Scientist: Our target is 6-carboxy-5,6,7,8-tetrahydropterin synthase from Acidobacteriota. The surface the binder covers combines an exposed strand, neighbouring helices and a few loops, so it offers greasy, aromatic and charged side chains close together. The binder is a 77-residue minibinder.
Target sequence: MTRRYQFAASHRLHSDQLSAEENRSLYGKCNNPYGHGHNYVVEVSVRGPVDEATGRTVDIVLLDELVRREVVQPFDHRNLNAEVDAFTKAVATSENLGFEICRRLKRNWKEVFPGEWPKLEKIRIGETARNIFEVGADEIE
Starting design: MQIFEATVKNPDGRVIRILAKKEKNKYSFEIEDGGTKKELEIKTDLSAQAVVKLVLKKLGLDPDDFDFSFDFKNLSQ

The two are predicted to dock like this:
Amino acid sequence: MTRRYQFAASHRLHSDQLSAEENRSLYGKCNNPYGHGHNYVVEVSVRGPVDEATGRTVDIVLLDELVRREVVQPFDHRNLNAEVDAFTKAVATSENLGFEICRRLKRNWKEVFPGEWPKLEKIRIGETARNIFEVGADEIE
Amino acid sequence: MQIFEATVKNPDGRVIRILAKKEKNKYSFEIEDGGTKKELEIKTDLSAQAVVKLVLKKLGLDPDDFDFSFDFKNLSQ
């Protein structure tokens, strides 16, 4: 079962390993020193047995509340480099954002879903239809 | 070691599949473009998206022509 969420955030993609010309060539508009905004689409996939009463693998109200609290509200309308602690040491790339989202959901999962089921399966994040990043929950600590 | 598969596609339907393995600051790539297979290594700390753009440039291709899809595996170090 997959739920979709959206938020808008700004970031700068920059590597000190590259010249200014190389940074502009690789990151394009995302290398803008004043930041660059994206509308991110996050798909959260959850697995578990289907509840016969609801026909669903997860309590959607609980899942949505968790994702809004840990992901959407902290990132929405934020500059990821300046306002999100996870990106003080890591480049705010879409893959790193996906990894951080996965970590946040995993850290809080058992407080919201204390049983064996449901389980977080994977995160898929895109900043545009052209750049899609996917990571399984079991691939992240 | 980090492993990812990147699938890059252009509007003409060309599909290039890239299997990447990263250890420390070195990427090893296995690249499949049509029926042609290539291998290369790049020593860098760049992110997965940035290094795949470099791979495309080394192949004589414009990264801006492609859509990117990444599947990340084995991210525990």
How does the starting design sit on that surface?

Colleague: Its last strand, around F68 to F72, pairs by backbone hydrogen bonds with the target strand running from R130 to E134. Its first helix, from A48 onward, lies near the target's L26, Y27, E95 and F133, and the loop before it meets Q17 and L18. These structures, and every effect on binding we discuss, are computed; plausible as they are, nobody has measured them.

Scientist: The starting design is the reference, then. The first candidate carries the edit F70→I, in the last strand. How does it do?

Colleague: It is predicted to bind more weakly, so the reference stays. In the reference, F70 rests on the target's F133 and shares backbone hydrogen bonds with I132 and E134. I70 has no reliably predicted placement. Losing the aromatic ring beside F133 probably contributes.

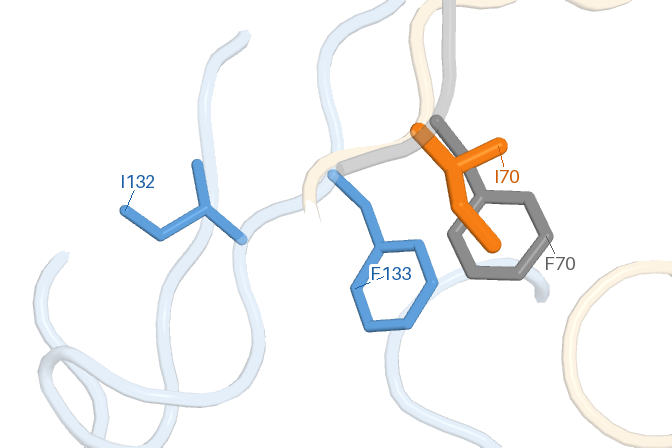
F70→I, with the old side chain in gray, the new one in orange and the target's I132 and F133 in blue. These views use one predicted model apiece and draw its polar contacts as dashes; the text follows the consensus of the predictions, so the two can differ.

Scientist: Next is Q49→S, in the first helix. Which way does it go?

Colleague: Computed binding goes up by a large margin, and this candidate becomes the reference. Q49's side chain hydrogen-bonds to the target's N131, while S49's bonds to E95 instead. Both residues keep a backbone hydrogen bond to E95 and touch F133. Nearby, the binder's S47 gains a bond to E95 and A50 reaches L26. The change of partner may help, but the contacts don't account for so large a gain.

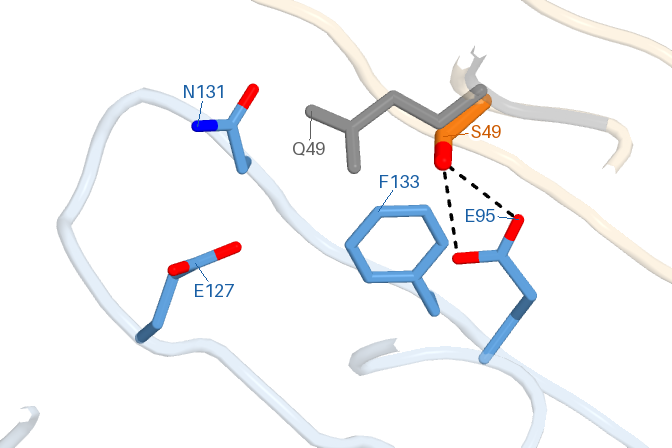
Q49→S, with the target's E95, E127, N131 and F133.

Scientist: One residue along the helix, A50→Y. What is the effect?

Colleague: About neutral, so the S49 design remains the reference. A50 touches the target's L26 and Y27; Y50 touches those and also L13 and T93. Meanwhile T44 and D45 lose their hydrogen bonds to Q17, and K53 loses its contact with L26. The extra reach of a large aromatic is perhaps cancelled by those losses.

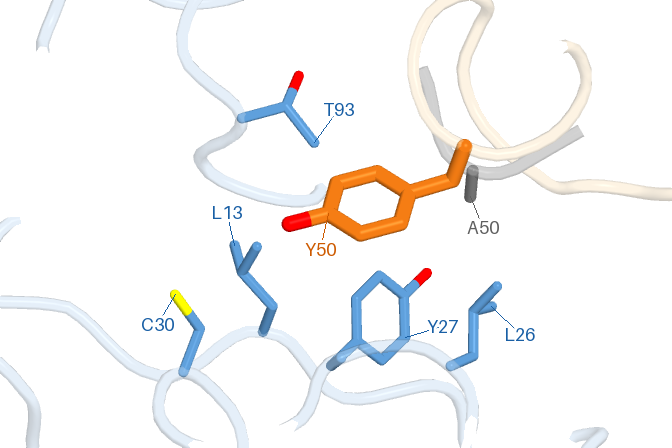
A50→Y, with the target's L13, L26, Y27, C30 and T93.

Scientist: This candidate has two edits, K53→M in the helix and D65→Q in a loop. Where does it rank?

Colleague: Lower than the reference, which is kept. M53 still lies against the target's L26, as K53 does, and residue 65 only grazes R130 in either form. The contacts therefore don't explain the predicted loss, and nothing here separates one edit from the other.

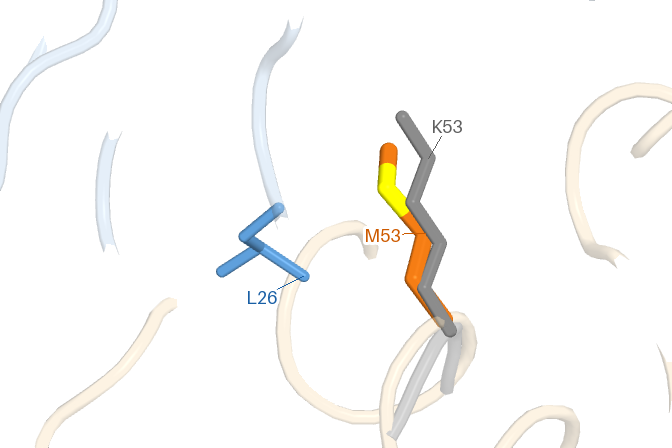
K53→M, with the target's L26.

Scientist: And F66→L, in the loop leading into the last strand?

Colleague: The predicted effect is strongly negative, and the reference is unchanged. The backbone hydrogen bond from residue 66 to the target's R130 survives, though K53 loses its touch on L26. That seems little for so large a drop. Leucine lacks phenylalanine's aromatic ring, which may matter in ways the target contacts don't show.

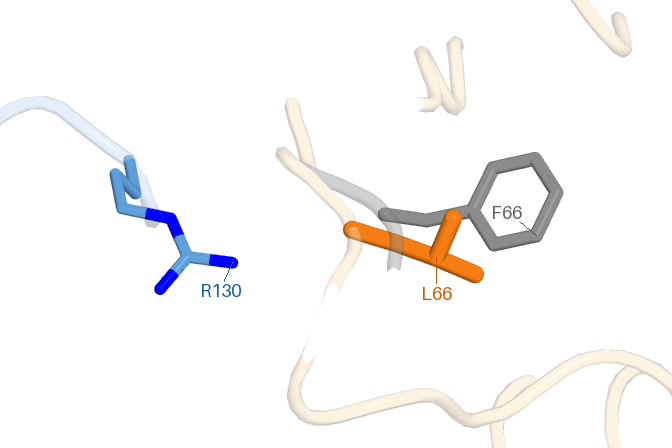
F66→L, with the target's R130.

Scientist: Take D71→E, in the last strand. Does it shift the ranking?

Colleague: Hardly at all; predicted binding is level with the reference, which stays. D71 sits near the target's E134, acid beside acid, and E71 does the same. The edit preserves the charge, which probably explains why so little changes.

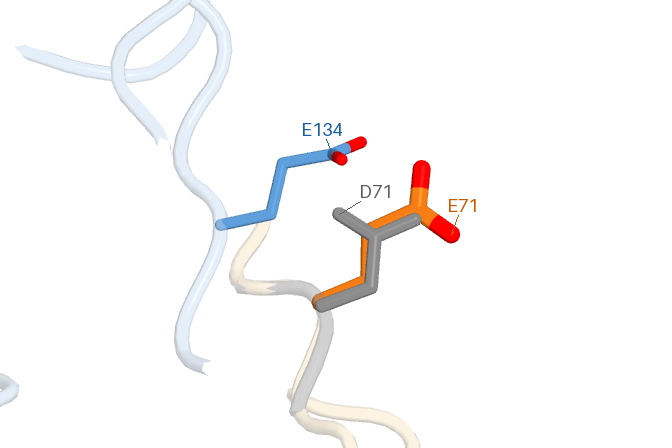
D71→E, with the target's E134.

Scientist: Another pair: K53→I in the helix and K73→R in the last strand. What do the predictions say?

Colleague: This candidate is computed to be much less favorable, so the reference holds. I53 still touches the target's L26. K73 rests on E139, whereas R73 lies against G136 and comes near K122, another positive charge. The bonds from T44 and D45 to Q17 also disappear. Repulsion between R73 and K122 could be part of the cost, but the two edits aren't separated.

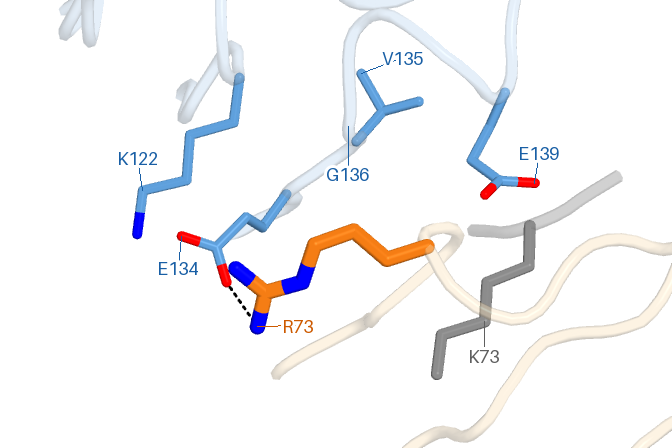
K73→R, with the target's K122, E134, V135, G136 and E139.

Scientist: Two edits in the last strand now, S69→H and L75→V. Do they matter?

Colleague: Yes, the pair ranks higher, and the design with S49, H69 and V75 is the new reference. S69 has only a slight contact with the target's I132. H69 lies against I132 and E134 and hydrogen-bonds to E134. V75 keeps what L75 has: contact with F99 and I140, and backbone bonds with E139. N74 loses its backbone bond to E139. The new contacts at H69 are the likelier source of the gain, though the edits come together.

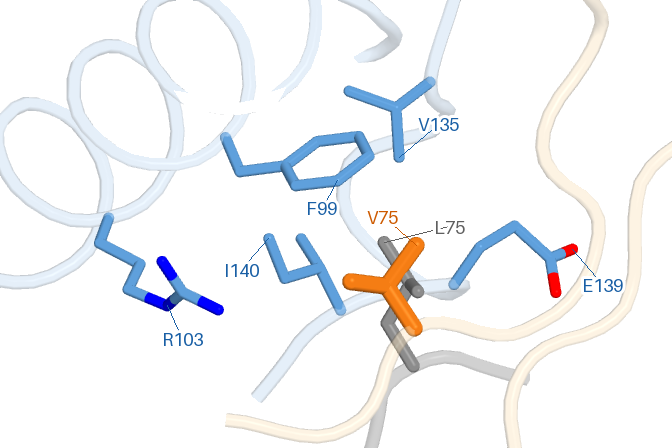
L75→V, with the target's F99, R103, V135, E139 and I140.

Scientist: Now K53→L in the helix with F70→G in the last strand. How does that pair fare?

Colleague: It is predicted to bind far more weakly, and the reference stays. Neither new residue has a dependable position in the model. In the reference, K53 makes only a marginal contact with the target's L26, while F70 covers F133 and bonds through its backbone to I132 and E134. Glycine has no side chain to put against F133, a probable cost, but the share due to L53 is unknown.

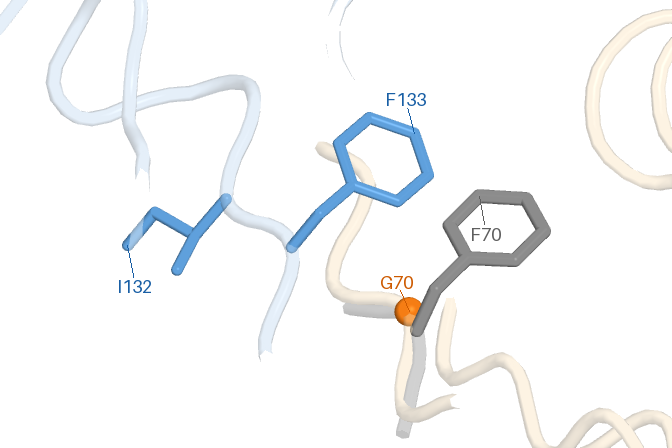
F70→G, with the target's I132 and F133.

Scientist: Back to the loop, with D64→N. Any effect?

Colleague: Essentially none is predicted, and the reference stands. Residue 64 meets the target's R130 through a backbone hydrogen bond, and N64 keeps it. Since the side chain isn't what makes that bond, losing its charge may simply matter little.

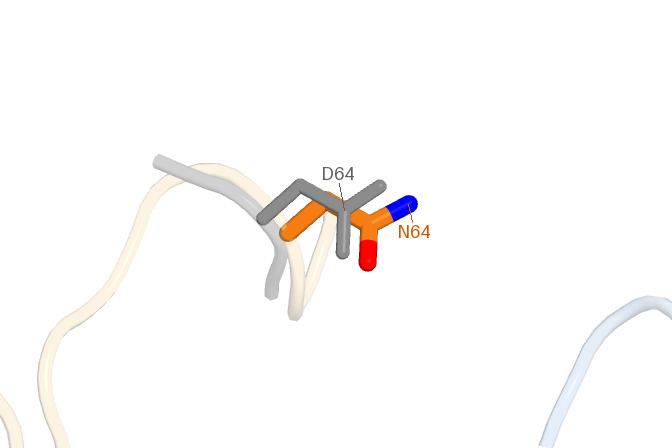
D64→N, a position with no target residue close enough to be drawn.

Scientist: What about F72→V, in the last strand?

Colleague: Computed binding goes down sharply, so the reference is retained. F72 touches the target's E95, F99, F133 and V135. V72 lets go of E95, though its backbone bonds with E134 remain. Around it, S49 loses F133, H69 no longer lies against E134 and V75 loses I140; only N74 gains, with a backbone bond to E139. Valine is probably too small to fill the space.

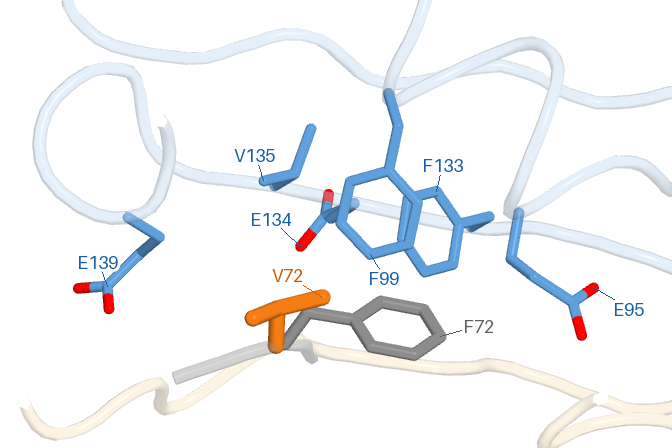
F72→V, with the target's E95, F99, F133, E134, V135 and E139.

Scientist: In the loop before the helix, D45→N. Better, worse or neither?

Colleague: Neither; the prediction is roughly level and the reference stays. D45 hydrogen-bonds to the target's Q17 and rests on it, while N45 keeps only the resting contact. K73 and N74 pick up contacts with E139, which may offset the lost bond.

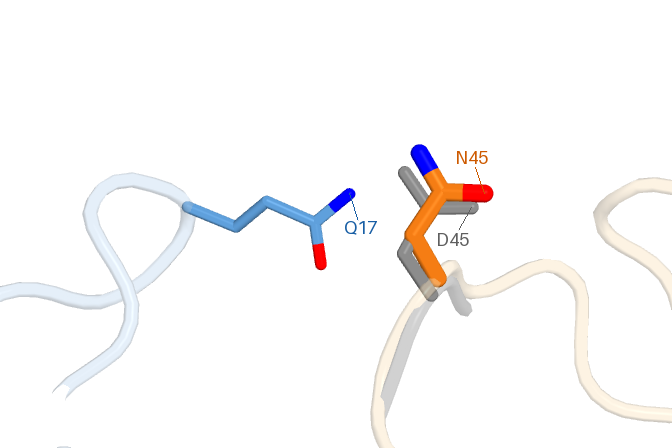
D45→N, with the target's Q17.

Scientist: Two more edits in the last strand, F70→N and F72→L. What happens?

Colleague: The candidate ranks far lower, leaving the reference in place. Neither N70 nor L72 is placed with confidence, so the contacts F70 and F72 make with the target's F133 and its neighbours can't be counted on. Both edits remove an aromatic ring, the likely problem, but the pair doesn't show which costs more.

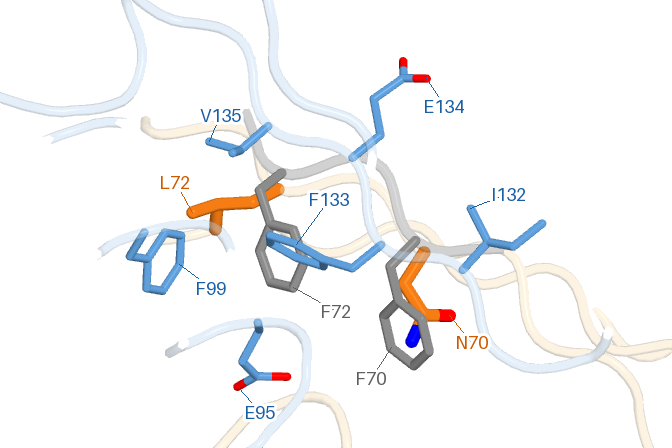
F70→N and F72→L, with the target's E95, F99, I132, F133, E134 and V135.

Scientist: At the start of the helix, A48→P. Is it tolerated?

Colleague: It appears so: predicted binding is about equal, and the reference doesn't change. A48 has a backbone hydrogen bond to the target's E95; P48 loses that and leans on E95 instead. K73 and N74 again gain contacts with E139, possibly making up the difference.

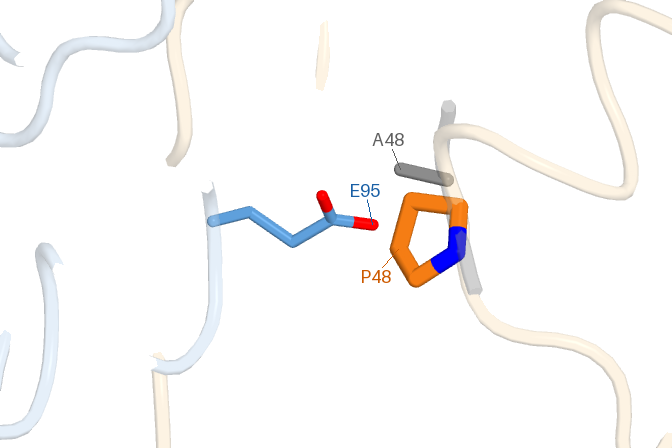
A48→P, with the target's E95.

Scientist: Then S49→H in the helix together with D67→L in the last strand. What is the verdict?

Colleague: No clear change is predicted, so the reference remains. H49 keeps the backbone bond to the target's E95 and the contact with F133, but trades its side-chain bond to E95 for contact with N131. L67 still lies against R130 without D67's salt bridge. K73 and N74 gain contacts with E139. Gains and losses may balance, and one edit could be masking the other.

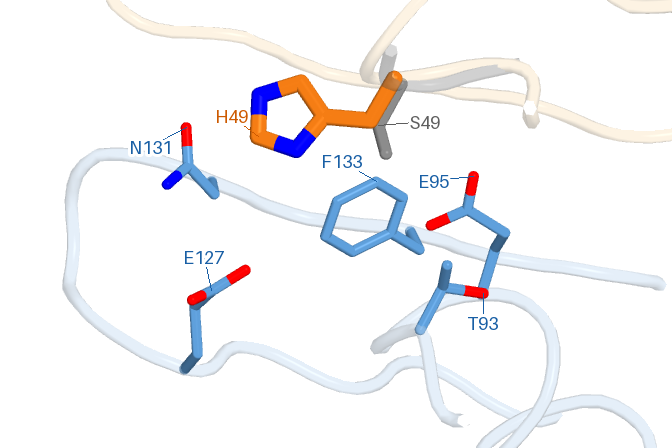
S49→H, with the target's T93, E95, E127, N131 and F133.

Scientist: The next candidate has D71→V and K73→L, both in the last strand. How does it compare?

Colleague: The predicted effect is positive, and this design becomes the reference. D71 holds a negative charge near the target's E134, and V71 just brushes E134 without one. Residue 73 has a faint contact with E139 before and after. Relief of the repulsion at E134 is a reasonable explanation, and it fits the neutral D71→E, but L73 may contribute too.

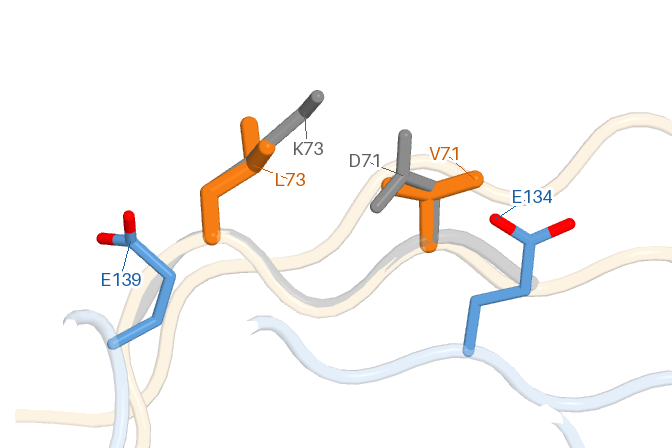
D71→V and K73→L, with the target's E134 and E139.

Scientist: And Q2→L in the first strand, with D45→N in the loop?

Colleague: Computed binding is about the same, so the reference is kept. Q2 skims the target's F99, while L2 has no lasting contact with the target. N45 loses the hydrogen bond to Q17 and barely meets it. Both sites lie at weak points of the interface, which may be why little changes.

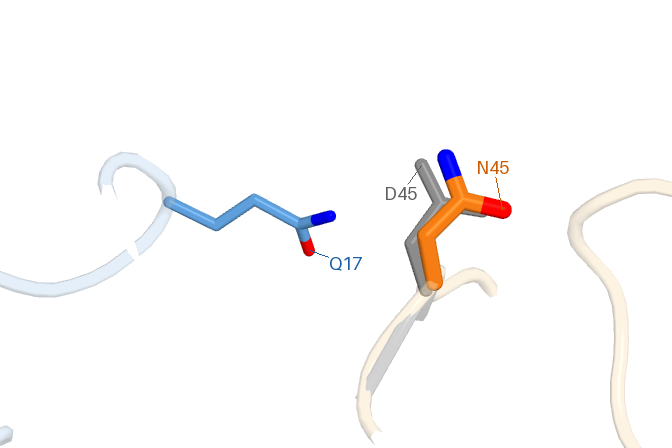
D45→N, with the target's Q17.

Scientist: Which design leads overall, and how far has it come?

Colleague: The reference carrying S49, H69, V71, L73 and V75. It is predicted to bind far more tightly than the starting design.
Final design: MQIFEATVKNPDGRVIRILAKKEKNKYSFEIEDGGTKKELEIKTDLSASAVVKLVLKKLGLDPDDFDFHFVFLNVSQ

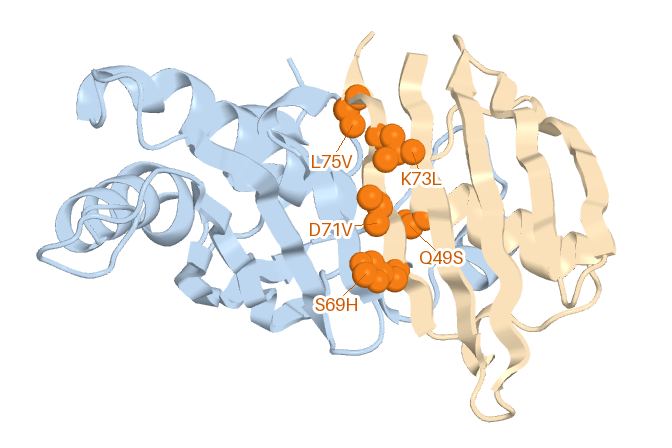
The whole final complex, target in pale blue and binder in pale orange, with side chains that differ from the start as orange spheres.

Scientist: So what does this target want from a binder?

Colleague: Above all, the predictions favor aromatic bulk in the last strand. F72 fills the space among the target's E95, F99, F133 and V135, and F70 covers F133. Every smaller replacement tried at either position ranks lower, alone or in a pair. F66 should stay aromatic too, although its target contacts don't say why.

Near the acids, they favor polar side chains that can hydrogen-bond, and no added negative charge. S49 by E95 is the clearest case, since it was tested alone, though histidine there, paired with D67→L, comes out level. H69 by E134 looks helpful, and so does uncharged V71, but each arrived with a second edit.

Scientist: And what should a designer avoid?

Colleague: Trimming those phenylalanines, first of all. Be wary of replacing K53 with a greasy residue: methionine, isoleucine and leucine all appear in weaker candidates, though always beside another edit. Arginine at 73, near the target's K122, is also suspect, with the same doubt. Positions 45, 48, 50 and 64 tolerate the edits tried, so they offer freedom more than gain.